A tyrosine, the only aromatic residue in the site, sits on a strand of the bacterial glycine cleavage system H protein. The surface around it includes strand glutamates, a loop carrying an arginine and a lysine, and hydrophobic side chains on and beside a helix.

Target sequence: MSLANDCLYHIEHAWVKRIEGDDVLIGVSDFAQDTLGDIVEVYPPTVGSTISLGVPFGSLESRKTVSDLIAPVSGVVMEVNKALISEPFLINDDPHGKGWIVKVKMSNPGELDLLIDVDGYKAAVGV

The starting design is an 80-residue minibinder that meets this surface with two helices: SAEIERMIAMLEMRIRPLVAEMQRLHAELARLRAAGPESAGEMERVERQIARVEYDMEQVRQQKRPLYLELVDAQEAALQ

Predicted complex (target, then binder):
Amino acid sequence: MSLANDCLYHIEHAWVKRIEGDDVLIGVSDFAQDTLGDIVEVYPPTVGSTISLGVPFGSLESRKTVSDLIAPVSGVVMEVNKALISEPFLINDDPHGKGWIVKVKMSNPGELDLLIDVDGYKAAVGV
Amino acid sequence: SAEIERMIAMLEMRIRPLVAEMQRLHAELARLRAAGPESAGEMERVERQIARVEYDMEQVRQQKRPLYLELVDAQEAALQ
Repeated sequence: MSLANDCLYHIEHAWVKRIEGDDVLIGVSDFAQDTLGDIVEVYPPTVGSTISLGVPFGSLESRKTVSDLIAPVSGVVMEVNKALISEPFLINDDPHGKGWIVKVKMSNPGELDLLIDVDGYKAAVGV
Repeated sequence: SAEIERMIAMLEMRIRPLVAEMQRLHAELARLRAAGPESAGEMERVERQIARVEYDMEQVRQQKRPLYLELVDAQEAALQ
């Protein structure tokens, strides 16, 4: 189990990494990818669309099931990780790095204060 | 573009029943594992069915990937 110290976590297992200003990357935690198993398809949101805190914004398909991606912040989708179109397993192999899913410009940066640091997230998922 | 979106939708319509079949096969495999070693032959049959469905899904996804990459590029360009 490998979690990232430079990320904030939502209890629904999305991580958020601030890059510059109000721009963040979002992906799923190492705990989430391990629970889901091999990811075979990613269904990201439309670039230019708005996502809202706590609302599903996309989904992941593993070999067994399809699971919703729950937005950890509100904002506008600026970019999706095109590598995941051909290589969705990057979510399993490097969930906090190459497995990033979307880049979002936050509409409400104060929402970061609602997220959990790595130690709190470890406690929440029992690791 | 509307044409690329329609082509992707057609390919996803072909994938949808395969996803449902995969879910059914994995549920069946889980039941067989719980039933114990007497189910070994039936488990092998289900595993072969899973492999075949995975192959069929990958054939469709290979057609979809370049179209989806083109769609994402167009979406990003429109945002700018």

All structures and binding outcomes here come from evaluating computer-modelled interfaces, and none is measured. Each variant is made from, and compared with, the best design so far, called the reference. Substitutions are always in the binder.

## Ala30Glu

Ala30Glu, in the first helix, has higher predicted affinity than the starting design. Neither side chain makes a steady contact with the target. Elsewhere, binder Arg61 gains a hydrogen bond to target Tyr43, and binder Arg65 stops touching target Ser86, but these indirect shifts do not clearly explain the gain. The variant becomes the reference.

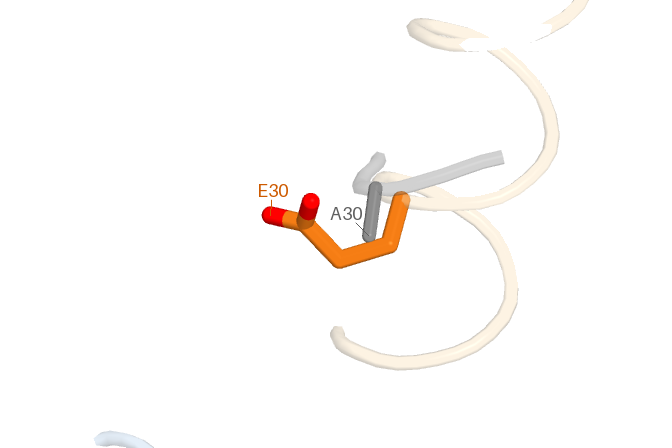
Ala30Glu, with the old side chain in gray and the new in orange; target residues, blue in the close-ups, are too distant to be drawn here. In every panel, a dashed line is a polar contact in that particular model; the text counts only contacts that most of the models share.

## Arg33His

Arg33His leaves predicted affinity about the same. This first-helix position has no lasting contact with the target as either arginine or histidine, which fits the result. The reference keeps Arg33.

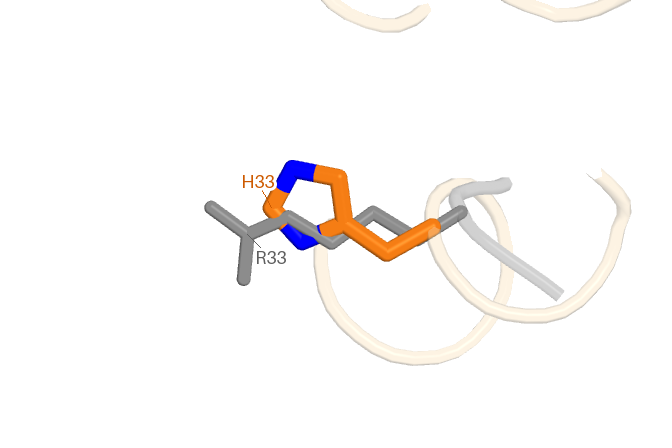
Arg33His, with the old binder laid onto the new pose and no target residue near enough to draw.

## Arg61Lys

Arg61Lys, in the second helix, comes out level in the prediction. The arginine lies against target Glu41, forms salt bridges with target Glu41 and Glu61, and hydrogen-bonds to target Tyr43. Lysine keeps only the Glu41 packing and the Glu61 bridge. However, binder Arg65 now pairs with Glu41, and binder Glu76 gains contacts with target Glu79 and the Val80 backbone, which may offset the losses. Arg61 stays.

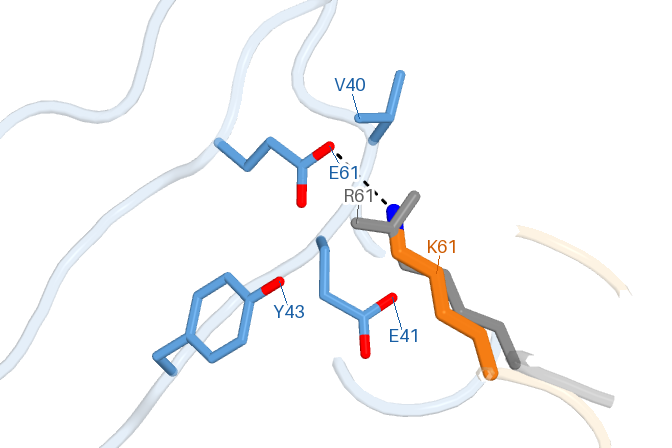
Arg61Lys beside target Val40, Glu41, Tyr43 and Glu61.

## Asp73Glu

With Asp73Glu, predicted affinity is essentially unchanged. On the second helix, the aspartate's salt bridge to target Lys82 gives way to simple packing against that lysine. Binder His26 also loses a hydrogen bond to the backbone of target Arg63. Neither interaction appears decisive, and the substitution is not kept.

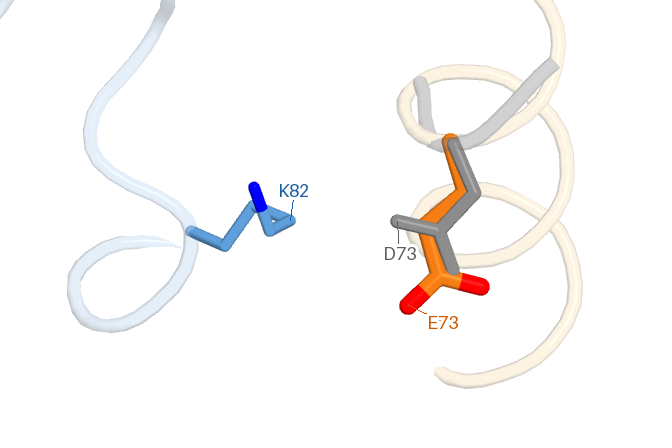
Asp73Glu and target Lys82.

## Glu54Asn

Predicted affinity is lower with Glu54Asn. The second-helix glutamate forms a salt bridge with Arg63 in the target's loop, whereas the shorter, neutral asparagine hardly reaches it. The hydrogen bond from binder Arg61 to target Tyr43 also goes. Loss of the charge pair is the likely cost, and Glu54 is retained.

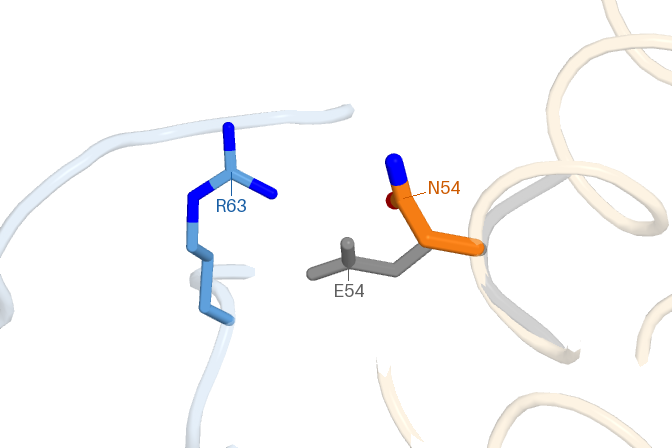
Glu54Asn next to target Arg63.

## His26Asp

His26Asp, in the first helix, makes no clear difference to the prediction. Histidine hydrogen-bonds to the backbone of target Arg63, while aspartate only grazes that residue and forms no salt bridge despite its opposite charge. Binder Arg61 loses its bonds to target Tyr43 and Glu61, and binder Arg65 trades a hydrogen bond to the target Ile85 backbone for contact with Ser86. The reference stands.

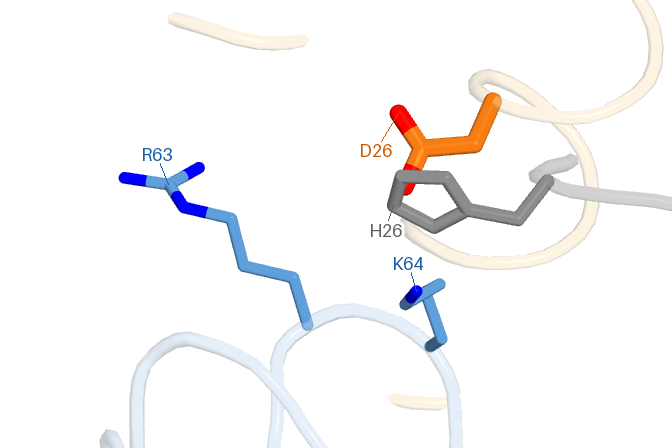
His26Asp with target Arg63 and Lys64.

## His26Arg

His26Arg comes out behind in the prediction. Arginine preserves the hydrogen bond to the backbone of target Arg63 and adds packing, but it also brings two positive charges together. That repulsion plausibly outweighs both the packing and a new salt bridge from binder Arg65 to target Glu41. The variant is set aside.

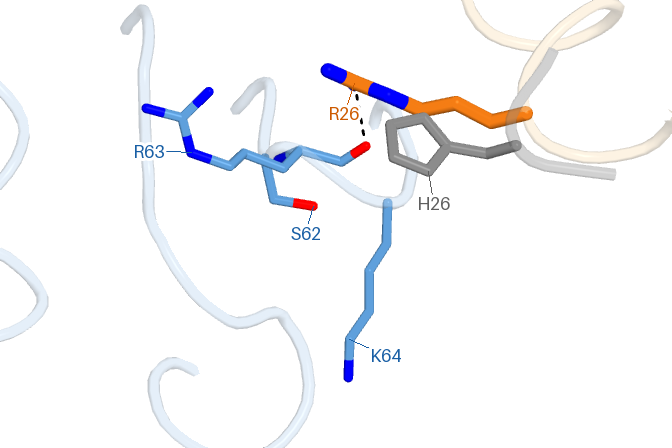
His26Arg alongside target Ser62, Arg63 and Lys64.

## Tyr68Phe

Tyr68Phe, in the second helix, roughly matches the reference in predicted affinity. Both rings rest on target Pro44 and Ile85, so the hydroxyl seems dispensable. Hydrogen bonds from binder His26 to the target Arg63 backbone and from binder Arg61 to target Tyr43 disappear without evident cost. Phenylalanine is not adopted.

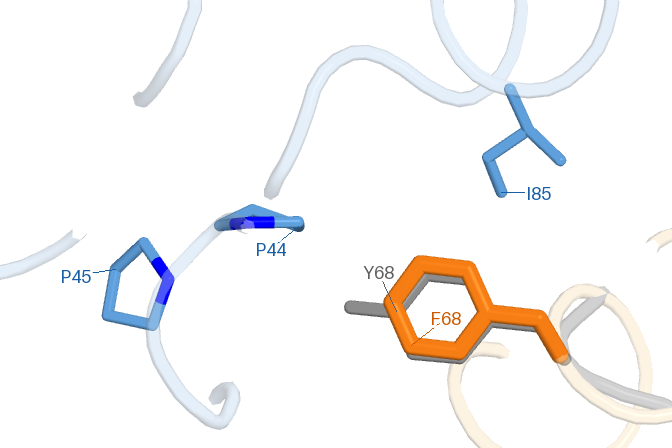
Tyr68Phe with target Pro44, Pro45 and Ile85.

## Tyr68Asp

Tyr68Asp comes out ahead in the prediction. Aspartate still touches target Ile85, but it gives up Pro44 and sits near the like charge of target Glu41. Binder Arg61 and Arg65 lose their hydrogen bonds to target Tyr43 and the Ile85 backbone, respectively. These contacts do not explain the improvement, although it suggests that the ring is unnecessary. Asp68 joins Glu30 in the reference.

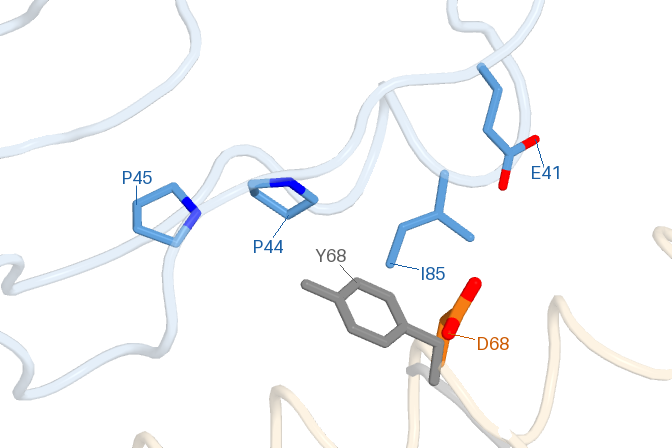
Tyr68Asp among target Glu41, Pro44, Pro45 and Ile85.

## Arg33His with Asp68 in place

On the new reference, Arg33His has no appreciable effect on predicted affinity. Position 33 still makes no steady target contact, and the only addition is binder Arg61 touching target Val40. The reference does not change.

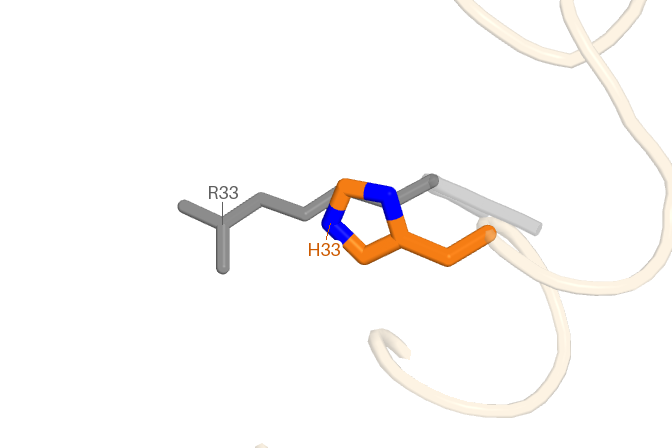
Arg33His, with no target residue within drawing range.

## Leu79Phe

Leu79Phe, at the end of the second helix, is predicted to bind about as well as the reference. Leucine touches only target Met78, while the larger ring also covers Val47, Gly48 and Val76. Binder Arg61 shifts its packing from target Glu41 to Val40, and binder Glu76 is no longer close to target Glu79. The wider footprint brings no evident benefit, so Leu79 stays.

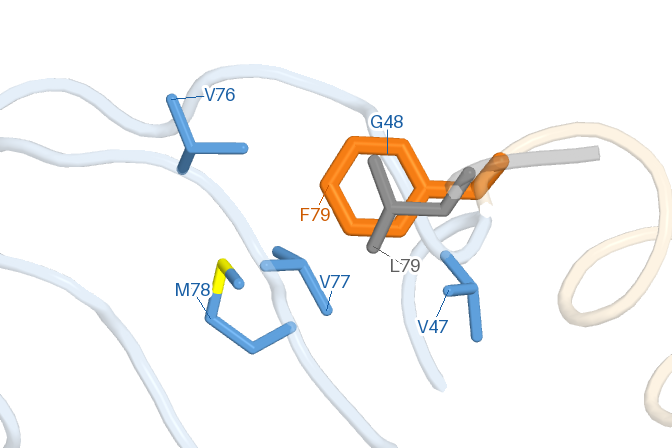
Leu79Phe with target Val47, Gly48, Val76, Val77 and Met78.

## Val19Arg

Predicted affinity is higher with Val19Arg. From the first helix, valine scarcely reaches target Glu61 and Val66. Arginine lies against both, forms a salt bridge with Glu61 and hydrogen-bonds to target Tyr43. Its length and positive tip probably suit these acidic strands.

Elsewhere, binder Arg61 gains contact with target Val40, binder Arg65 recovers its hydrogen bond to the target Ile85 backbone, and binder Glu12 comes near the like charge of target Glu41. Arg19 is carried forward.

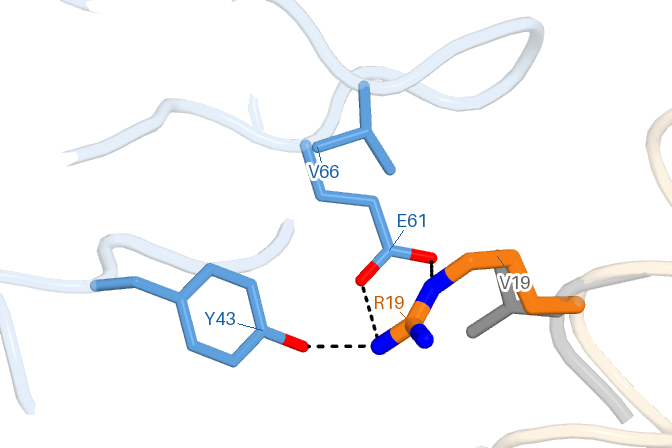
Val19Arg beside target Tyr43, Glu61 and Val66.

## His26Met + Arg33His

The first-helix pair His26Met + Arg33His comes out ahead of the reference in the prediction. In that reference, His26 leans on target Lys64. Methionine contacts both Lys64 and Arg63, perhaps because a flexible, neutral chain can lie along their hydrocarbon stems. Position 33 still has no steady contact.

Arg33His alone changes little on earlier references, but His26Met is never tested alone, so the gain belongs to the pair. Both substitutions enter the reference.

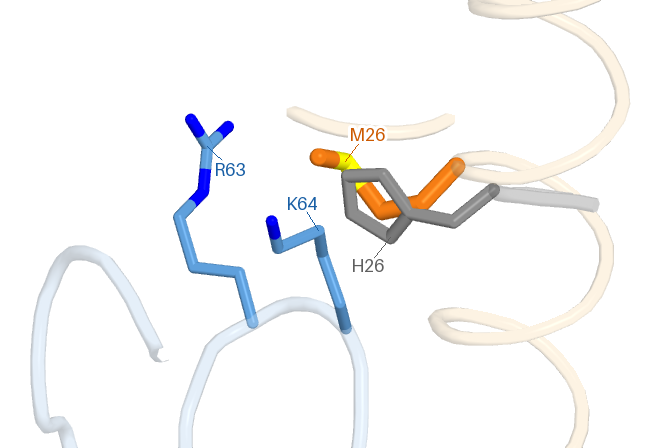
His26Met with target Arg63 and Lys64.

## Val72Leu + Leu79Phe

Val72Leu + Leu79Phe leaves the prediction about where it stands. In the second helix, Leu72 keeps the valine's contacts with target Val80 and Lys82 and adds Ile85. Phe79 again extends from target Met78 to Val47, Gly48 and Val76. Binder Leu69 loses target Lys82, and binder Glu76 moves clear of target Glu79. Extra hydrophobic bulk seems tolerated but unrewarded here, and neither substitution is kept.

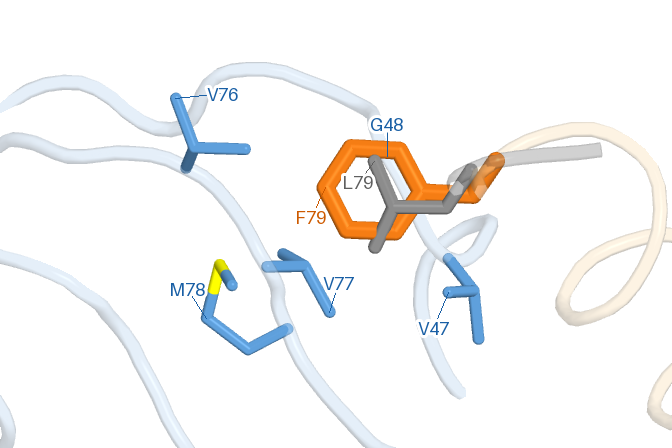
Leu79Phe from the paired variant, near target Val47, Gly48, Val76, Val77 and Met78.

## Lys64Met + Asp68Met

Lys64Met + Asp68Met, both in the second helix, gives lower predicted affinity. Lys64 forms a salt bridge with target Glu41, whereas Met64 only brushes Glu41 and Tyr43. Met68 keeps the contact with target Ile85 and removes a negative charge near Glu41. Binder Glu12 loses its contacts with target Tyr43 and its proximity to Glu41, while binder Arg65 gains bonds to target Glu41 and the Val40 backbone.

The lost lysine bridge is a plausible cause, but the two substitutions cannot be separated. The reference keeps Lys64 and Asp68.

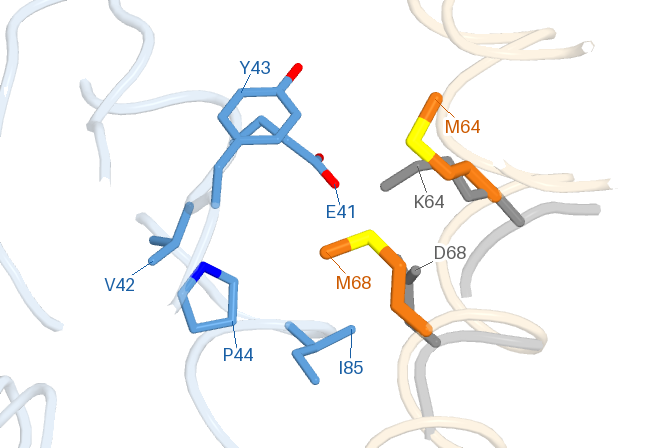
Lys64Met + Asp68Met with target Glu41, Val42, Tyr43, Pro44 and Ile85.

## Val72Asp

Val72Asp falls far behind in the prediction. Valine nestles against target Val80 and Lys82. With aspartate, the binder cannot be placed reliably on the target, so there are no new contacts to interpret. A likely reason is the cost of stripping water from a charged group at a hydrophobic contact that accepts valine or leucine. Val72 stays.

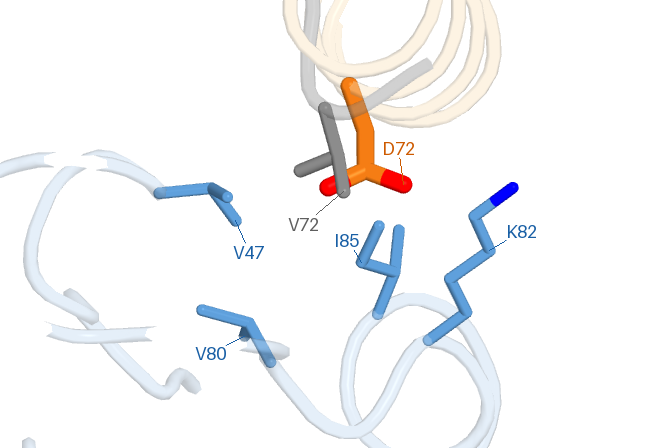
Val72Asp with target Val47, Val80, Lys82 and Ile85.

## The resulting design

The best design overall carries Val19Arg + His26Met + Ala30Glu + Arg33His + Tyr68Asp. Its predicted affinity is far higher than that of the starting design, and its interface is modelled with confidence.

Final sequence: SAEIERMIAMLEMRIRPLRAEMQRLMAELERLHAAGPESAGEMERVERQIARVEYDMEQVRQQKRPLDLELVDAQEAALQ

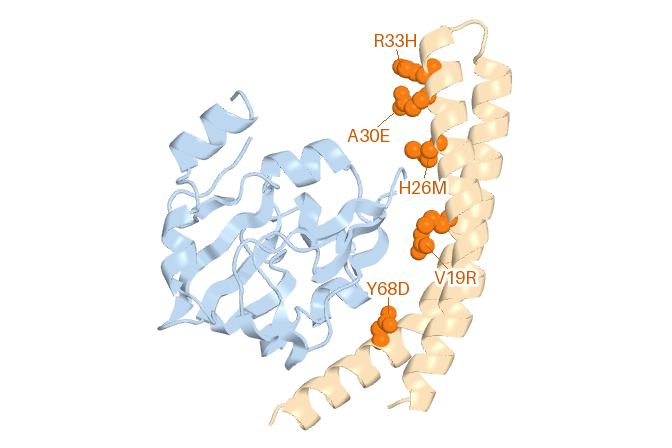
The whole final complex, with the target in pale blue, the binder in pale orange and the side chains that differ from the start as orange spheres.

## What this target wants

Over the target's acidic strands, the predictions favor long, positive side chains. Binder Arg19 reaches target Glu61, Tyr43 and Val66, while binder Arg61 and Lys64 pair with target Glu41. Lysine serves about equally well at binder position 61. At the target's basic loop, they favor an acid at binder position 54 to pair with Arg63, and neutral Met26, introduced together with His33, lies along Arg63 and Lys64.

Against target Val80 and Lys82, the predictions favor a hydrophobic residue at binder position 72, and valine is enough. Binder Arg65, Leu69, Asp73, Gln75, Glu76 and Leu79 complete this side of the interface, which runs from target Ile85 to Val47 and Met78. Binder Glu30 and Asp68 are also favored, for reasons the contacts leave open.

The changes to avoid in the binder, as computed, are aspartate at position 72 above all, then arginine at 26, asparagine in place of Glu54, and methionines at 64 and 68 together. Enlarging the hydrophobic residues at 72 and 79 adds contacts without raising predicted affinity.